# Side-chain swaps in a minibinder against a STAS/SEC14 domain-containing protein

The target is a STAS/SEC14 domain-containing protein from unclassified Deltaproteobacteria, or possibly one domain of it.

Target sequence: MAIIAVNESHAPIITAVFTGPPSDDDVKRYLARSTNYLAMQLPYALIISGTKIDTLSATQRRLFADWVRDHKAALERLCAGQAYIMPSVLQRMILRSVLMLQTVPVPNKVFSTTVEAWPWLVERLDTCGILIDAALREPREI

Starting binder sequence: SDADILQDVFDVVFDVAAEAIGQDDDTENADEKDEEISKKEDDALKVIDKGIKKLKDPKLRKQMKVFKKDAEKLVKILRKRRAAAKKRRKARRN

The predicted pose of the binder on its target:
Amino acid sequence: MAIIAVNESHAPIITAVFTGPPSDDDVKRYLARSTNYLAMQLPYALIISGTKIDTLSATQRRLFADWVRDHKAALERLCAGQAYIMPSVLQRMILRSVLMLQTVPVPNKVFSTTVEAWPWLVERLDTCGILIDAALREPREI
Amino acid sequence: SDADILQDVFDVVFDVAAEAIGQDDDTENADEKDEEISKKEDDALKVIDKGIKKLKDPKLRKQMKVFKKDAEKLVKILRKRRAAAKKRRKARRN
């Protein structure tokens, strides 16, 4: 299993699970995959789980920030919402502080569990007019 | 600016959190340090409240209220840990 595991089987809800601290190459491969996905021009909602904000190096944070800047228009057009799953209270506080200080081009929200995030993501997809199978509307864990 | 207000609040809150997490519970004056940290935690929550009043953007105010709820949860966790440590110190003295 990749360190950053991406699951597209529940599209338009996409999940990215960090199973451990990524290497620089892991981040670059994930960003390249993300670029290829955006090229498909398919609207989506994203769940990011398993991230510990303090395990990313300054180089890795810059890679993510540069990628977001470089793809701003596509992200604004295609991403209905981005949910971060952070069970740790301290990690949620840290991530929320970062997100409040930065301009992020997509709707985003921090939750303690995937089950809590799921209704918000469905609402985001509905707001954007993106069709979702009835079975996928039910909250689930990843 | 709202960004300056946020940065000031976060600096205070995370400095207090780091101090509370890193406190040694086996020092000779641990009971006094517990009281000092509890006071700093209360003061940090007040700093959050003052920040909420100063923020102009209502979206940021809403997010800061969510941040405060998590800060309160963290204080409860840390106080529970300090209470358990105090109980262990008392048992050693008896």
């Amino acid at each position: 299993m990749a360190i950053i595991a991406v699951n597209e089987s529940h599209a338009p809800i996409i999940t990215a699970v960090f199973t451990g601290p990524p290497s620089d190459d892991d981040v670059k491969r994930y960003l390249a995959r993300s670029t290829n996905y955006l090229a498909m021009q398919l609207p989506y909602a994203l769940i990011i789980s398993g991230t510990k904000i303090d395990t990313l190096s300054a180089t890795q944070r810059r890679l993510f920030a540069d990628w977001v800047r470089d793809h701003k228009a596509a992200l604004e057009r295609l991403c209905a919402g981005q949910a971060y799953i952070m069970p740790s209270v301290l990690q949620r506080m840290i991530l929320r502080s970062v997100l409040m200080l930065q301009t992020v081009p997509v709707p985003n929200k921090v939750f303690s569990t995937t089950v809590e995030a799921w209704p918000w993501l469905v609402e985001r997809l509905d707001t954007c007019g993106i069709l979702i199978d009835a079975a996928l509307r039910e909250p689930r864990e990843i | 600016s709202d960004a300056d207000i946020l940065q000031d609040v976060f600096d205070v809150v995370f400095d207090v959190a780091a101090e509370a997490i890193g406190q040694d519970d086996d020092t000779e004056n641990a009971d006094e340090k517990d009281e000092e940290i509890s006071k700093k935690e209360d003061d940090a929550l007040k700093v959050i409240d003052k920040g909420i009043k100063k923020l102009k953007d209502p979206k940021l105010r809403k997010q800061m209220k969510v941040f405060k709820k998590d800060a309160e949860k963290l204080v409860k966790i840390l106080r529970k840990r300090r209470a358990a440590a105090k109980k262990r110190r008392k048992a050693r003295r008896n």

All structures and changes in binding described here are computational predictions, and none has been confirmed by measurement.

## Mutant 1: Phe10Ala

Phe10Ala is predicted to leave binding about level with the reference, meaning the best design so far, here the starting binder. In binder helix 1, Phe10 rests against the target's Ser97, Met100 and Leu101. With alanine, the binder adopts a different pose, where the small side chain only grazes target Val98, Leu101 and Gln102. The new arrangement may compensate for the missing ring, so the tie says little about the ring's value in the original pose. Phe10 stays.

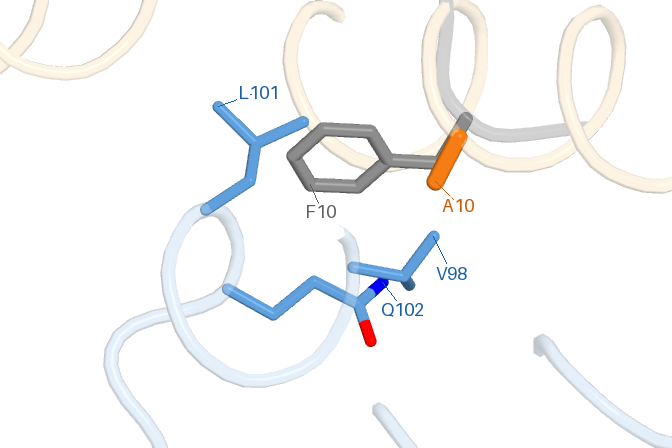
Phe10Ala with the old binder overlaid on the new pose, showing the old side chain in gray, the new one in orange, and target Val98, Leu101 and Gln102 in blue. Dashes in these pictures mark polar contacts in a single prediction; only those that persist from model to model count as bonds in the text.

## Mutant 2: Asp70Ala

Next to the reference, the Asp70Ala mutant is expected to bind far worse. Asp70, in binder helix 3, forms a salt bridge with target Arg92 and lies against target Val89 and Met93. Alanine has no charge to offer, and it merely brushes target Ser97 in a changed pose. This suggests that the acid helps set the binder's position.

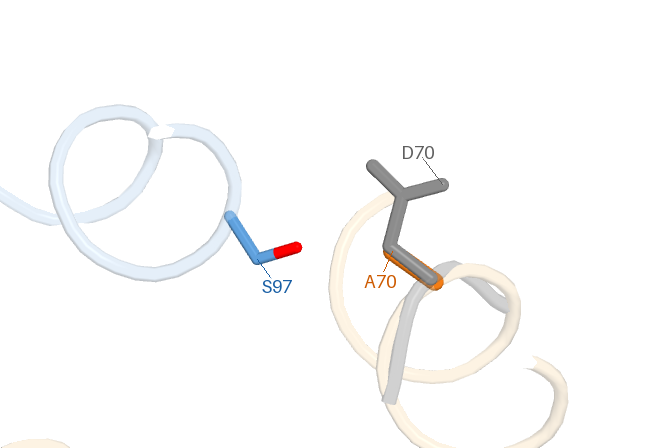
Asp70Ala near target Ser97, with the old binder overlaid on the new pose.

## Mutant 3: Ile77Val

The Ile77Val mutant is modelled to engage the target about as strongly as the reference does. Ile77, in binder helix 3, just reaches target Val89, while valine, one carbon smaller, makes no lasting contact. Such a marginal touch appears to be worth little, and the reference is unchanged.

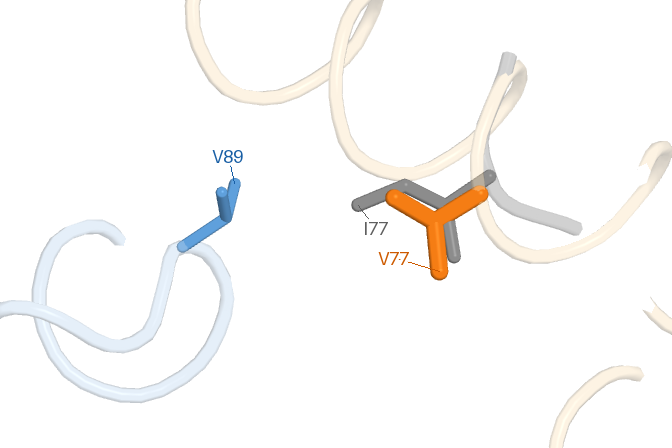
Ile77Val beside target Val89.

## Mutant 4: Asp70Trp

Compared with the reference, the predicted binding of Asp70Trp is far worse. A large, neutral ring system replaces the binder acid that pairs with target Arg92 beside Val89 and Met93. No reliable pose emerges, so there are no new contacts to interpret. Lost charge and added bulk are both plausible causes, although alanine fares badly without any extra bulk.

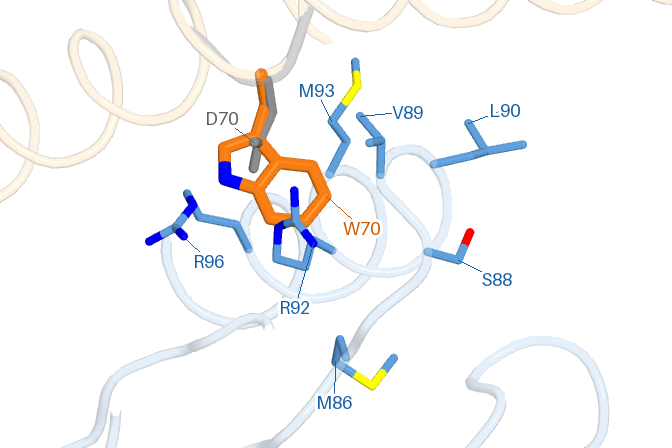
Asp70Trp placed on the earlier design's pose, among target residues including Val89, Arg92, Met93 and Arg96.

## Mutant 5: Leu60Phe

Leu60Phe makes computed binding much weaker. Leu60, in binder helix 3, nestles against target Met100. Phenylalanine is also hydrophobic, yet the pose shifts and the ring finds no stable partner on the target. A broad, rigid ring probably fits poorly where a smaller aliphatic side chain meets the methionine.

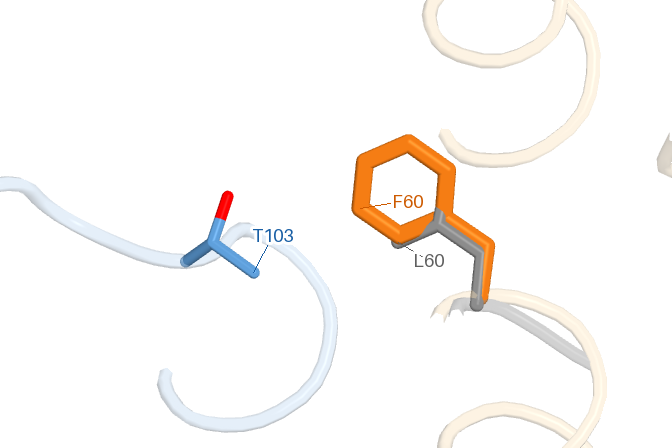
Leu60Phe near target Thr103, with the old binder overlaid on the new pose.

## Mutant 6: Asp70Glu

Relative to the reference, the Asp70Glu mutant is predicted to bind better. The binder's aspartate pairs with target Arg92 and touches Val89 and Met93. Glutamate keeps the bridge to Arg92, adds one to target Arg96, and lies along Met93 and Arg96. Binder Phe67 also gains contact with target Met100.

The extra methylene seems to carry the same negative charge to a spot better suited to these arginines. Asp70Glu is carried forward in the new reference.

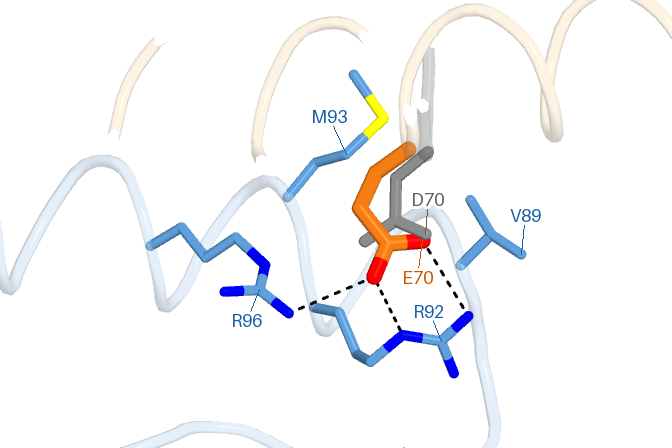
Asp70Glu with target Val89, Arg92, Met93 and Arg96.

## Mutant 7: Ser38Asp

The Ser38Asp mutant is expected to hold the target about as firmly as the reference does. Position 38 lies in binder helix 2, where neither serine nor aspartate keeps contact with the target. An added acid with no partner across the interface appears to bring nothing, and the swap is dropped.

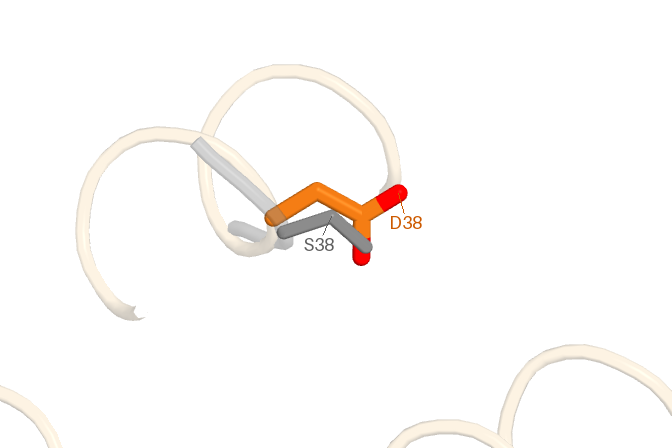
Ser38Asp, with no target residue near enough to be drawn.

## Mutant 8: Glu70Gln

When Glu70Gln is weighed against the reference, its computed binding comes out far worse. Glutamine has nearly the shape of glutamate but is neutral. The salt bridges to target Arg92 and Arg96 disappear, and the binder settles differently, with Gln70 against target Met100. Together with the alanine and tryptophan results, this points to negative charge as the main requirement at binder position 70. Glu70 stays.

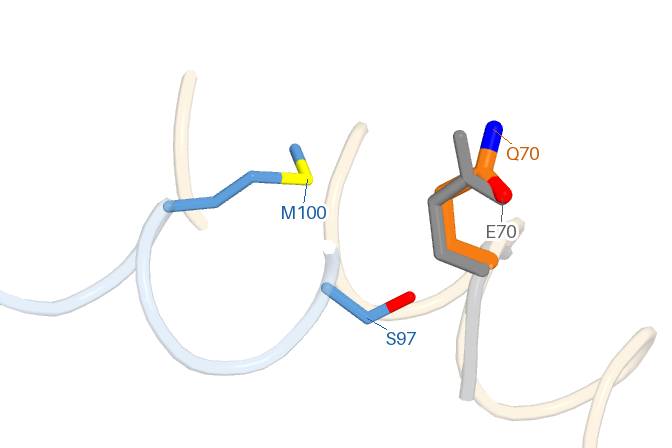
Glu70Gln with target Ser97 and Met100, the old binder overlaid on the new pose.

## Mutant 9: Gln23His

Gln23His makes no appreciable difference to predicted binding. The residue sits in a binder loop, and neither glutamine nor histidine meets the target consistently, which probably explains the tie. The reference keeps Gln23.

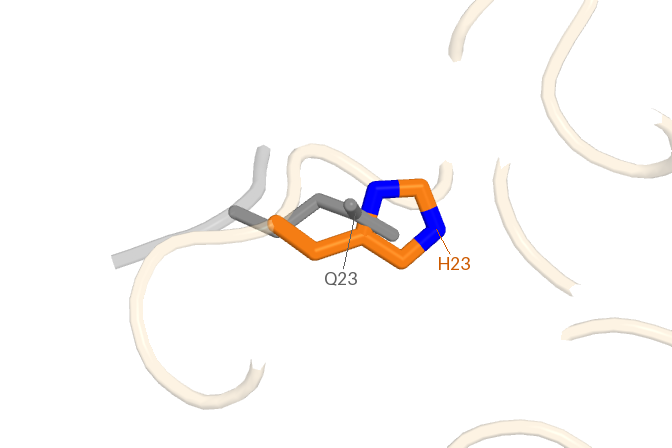
Gln23His, with no target residue close enough to show.

## Mutant 10: Ile77Leu

Beside the reference, the Ile77Leu mutant is modelled to bind about equally well. Leucine moves the branch point of the side chain but skims target Val89 just as isoleucine does. As with valine, binder position 77 seems indifferent to small changes in aliphatic shape, and Ile77 remains.

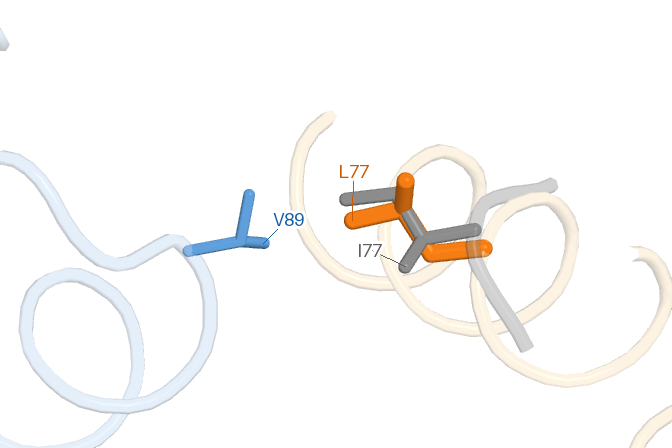
Ile77Leu beside target Val89.

## Mutant 11: Met64Lys

The Met64Lys mutant is predicted to engage the target much less strongly than the reference does. Met64, in binder helix 3, makes only light contact with target Met100. Lysine donates a hydrogen bond to the backbone of Met100 and leans on target Leu101, but does so in a different pose. A charge beside this hydrophobic patch may disfavor the original arrangement, at a cost the new contacts cannot repay.

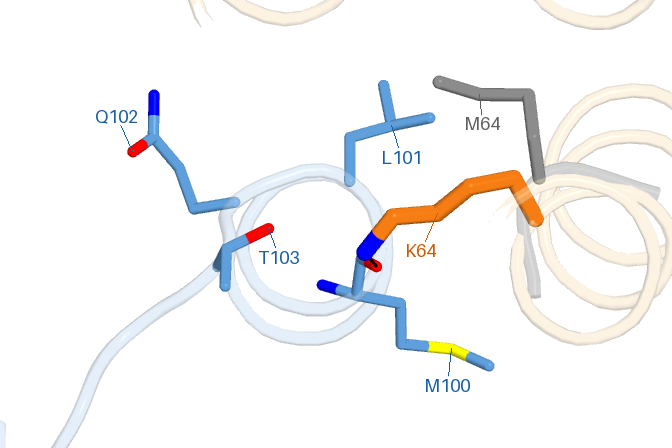
Met64Lys with target Met100, Leu101, Gln102 and Thr103, the old binder overlaid on the new pose.

## Mutant 12: Leu60Ile

Set against the reference, Leu60Ile is judged roughly equivalent in predicted binding. Isoleucine still reaches target Met100, though more lightly than leucine. Given the phenylalanine result, binder position 60 appears to tolerate different branching more readily than a larger ring. Leu60 is retained.

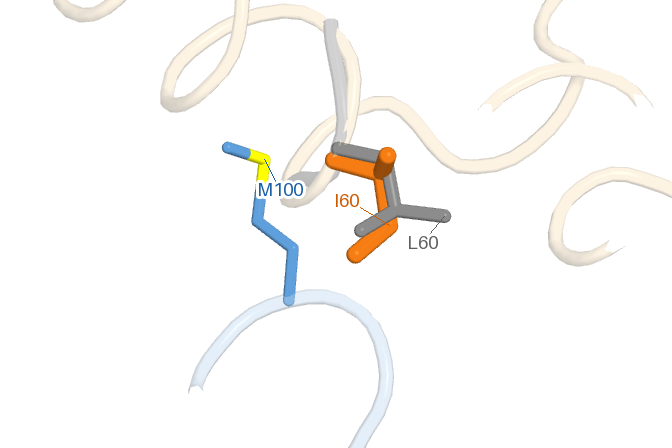
Leu60Ile beside target Met100.

## Mutant 13: Phe10Asp

Phe10Asp is expected to make binding far weaker. The binder loses the ring that covers target Ser97, Met100 and Leu101. In the altered pose, aspartate has only glancing contact with target Arg61, Val98 and Gln102. Since alanine is tolerated, losing the ring cannot be the whole explanation. The likelier problem is a charged group, which prefers water, facing a largely nonpolar surface.

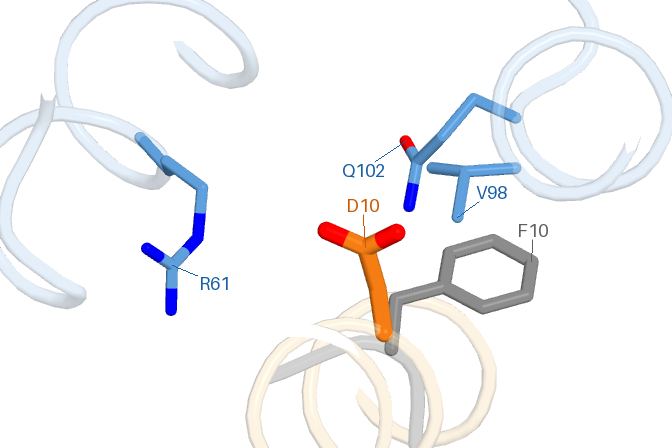
Phe10Asp with target Arg61, Val98 and Gln102, the old binder overlaid on the new pose.

## Mutant 14: Phe10Tyr

Next to the reference, the Phe10Tyr mutant is computed to bind far worse. Tyrosine adds only a hydroxyl, yet the pose changes: the ring leaves target Ser97 and Met100 and lies against Val98, Leu101 and Gln102. The hydroxyl may be hard to accommodate where phenylalanine sits. A preference for nonpolar side chains at binder position 10 would fit alanine, aspartate and tyrosine alike.

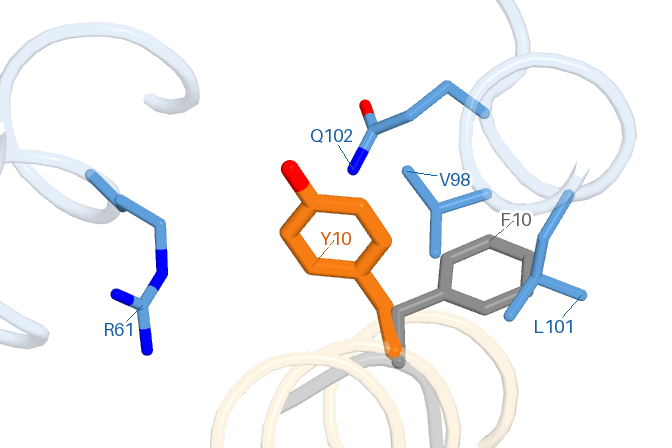
Phe10Tyr with target Arg61, Val98, Leu101 and Gln102, the old binder overlaid on the new pose.

## Mutant 15: Lys73Glu

The Lys73Glu mutant is modelled to engage the target less strongly than the reference does. Lys73, in binder helix 3, rests on target Val89, close to the like charge of target Arg92. Glutamate keeps the Val89 contact and forms a salt bridge with Arg92. Binder Gln63 also gains a hydrogen bond to target Arg96, and binder Glu70 and Leu74 meet Val89, while binder Ala71 loses target Met93.

These mostly favorable-looking contacts do not explain the decline. An apparent charge repair need not help, and Lys73 stays.

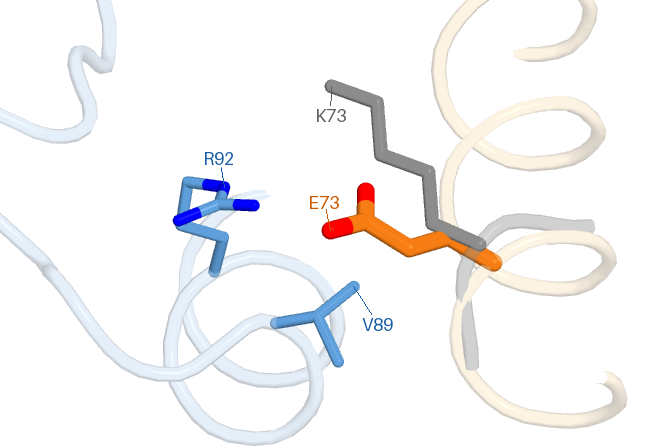
Lys73Glu with target Val89 and Arg92.

## Mutant 16: Lys73Arg

Compared with the reference, Lys73Arg has about the same predicted binding. Arginine reproduces both the contact with target Val89 and the positive charge near target Arg92. Similar chemistry seems to give a similar result, and the swap is not kept.

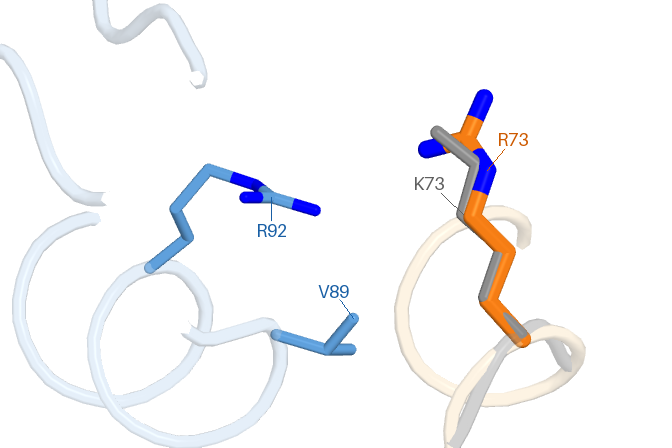
Lys73Arg with target Val89 and Arg92.

## Mutant 17: Gln63Asn

Gln63Asn makes predicted binding stronger. Gln63, in binder helix 3, lies against target Met100. The shorter asparagine keeps that contact and adds a hydrogen bond to target Arg96. Over in helix 1, binder Gln7 now touches target Ala58 and hydrogen bonds to its backbone and to target Arg61.

In exchange, binder Phe10 loses target Leu101, binder Phe67 loses target Met100, and binder Glu70 gives up its bridge to target Arg92. The shorter amide may let the binder settle so that the new polar contacts outweigh these losses. Gln63Asn joins Asp70Glu in the reference.

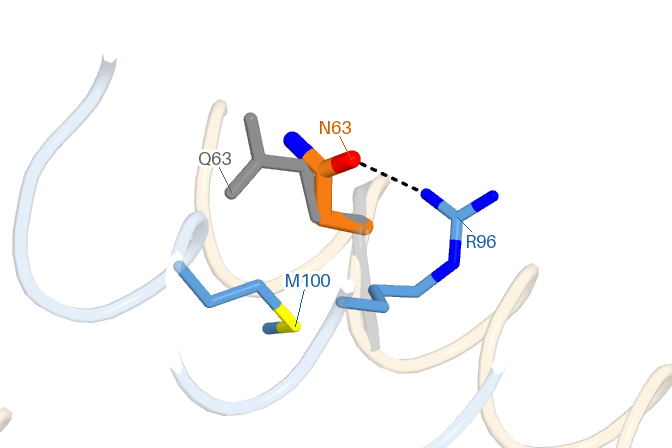
Gln63Asn with target Arg96 and Met100, the old binder overlaid on the new pose.

## Mutant 18: Ile21Phe

Relative to the updated reference, the Ile21Phe mutant is expected to bind worse. Ile21, in binder helix 1, hardly reaches target Leu90, whereas phenylalanine makes full contact. However, binder Gln7 loses its hold on target Ala58 and Arg61, while binder Phe10, Phe67 and Glu70 recover the contacts they gave up with Gln63Asn. The ring may tip the binder back toward its earlier seating, which would cost more than the local gain.

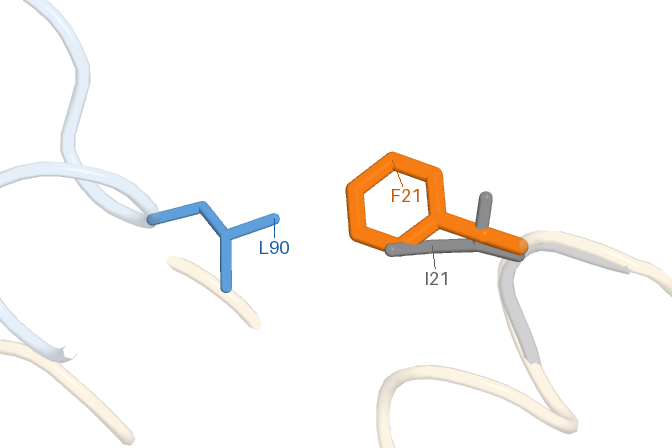
Ile21Phe beside target Leu90, with the old binder overlaid on the new pose.

## Mutant 19: Ala3Ser

The Ala3Ser mutant is computed to hold the target less firmly than the reference does. Near the start of binder helix 1, both alanine and serine only graze target Leu101. Again binder Gln7 lets go of target Ala58 and Arg61, while binder Phe10, Phe67 and Glu70 regain target Leu101, Met100 and Arg92, respectively. The local contact does not explain this rearrangement, but the recurring pattern suggests that the Gln7 contacts matter. Ala3 stays.

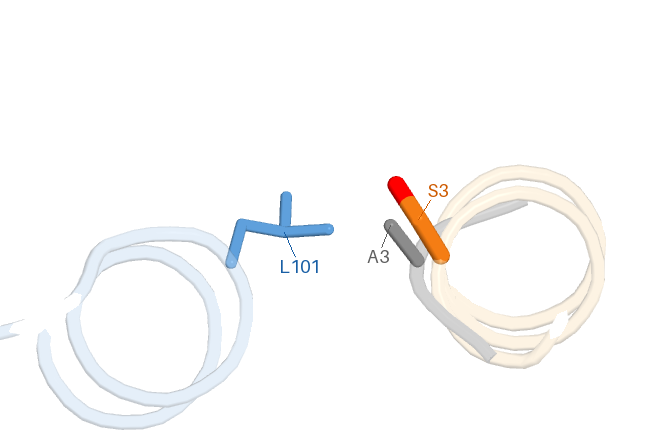
Ala3Ser beside target Leu101, with the old binder overlaid on the new pose.

## The final design: Gln63Asn and Asp70Glu

The best design overall carries Gln63Asn and Asp70Glu. It is predicted to bind far better than the starting binder, and its interface is modelled with confidence.

Final binder sequence: SDADILQDVFDVVFDVAAEAIGQDDDTENADEKDEEISKKEDDALKVIDKGIKKLKDPKLRKNMKVFKKEAEKLVKILRKRRAAAKKRRKARRN

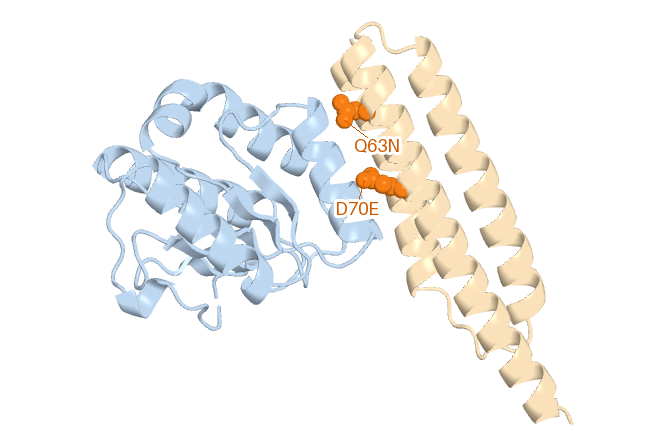
The whole final complex, with the target in pale blue, the binder in pale orange, and the Gln63Asn and Asp70Glu side chains as orange spheres.

## What this target wants from a binder

The predictions favor a nonpolar face laid along the target's helical stretch from Val89 to Leu101. Binder helix 1 supplies Leu6, Phe10 and Phe14, and helix 3 supplies Leu60, Met64, Val66, Phe67 and Leu74. Position 10 is best kept nonpolar, with phenylalanine preserving the pose, while position 60 accepts leucine or isoleucine and position 64 prefers methionine to lysine. The others are not varied, so their roles rest on modelled contacts alone.

Around that face, the predictions favor partners for the target's arginines. Binder position 70 needs an acid, preferably glutamate, and position 63 does better with asparagine than glutamine. Both engage target Arg96. In the final model, target Arg61 makes a hydrogen bond with binder Gln7 and a salt bridge with binder Asp11.

On the binder, the predictions argue against a neutral residue at 70, aspartate or tyrosine at 10, phenylalanine at 60 and lysine at 64. They also disfavor, less severely, glutamate at 73, phenylalanine at 21 and serine at 3. The swaps tried at 23, 38 and 77 change little. A new local contact is best judged together with what happens to the pose and the rest of the interface.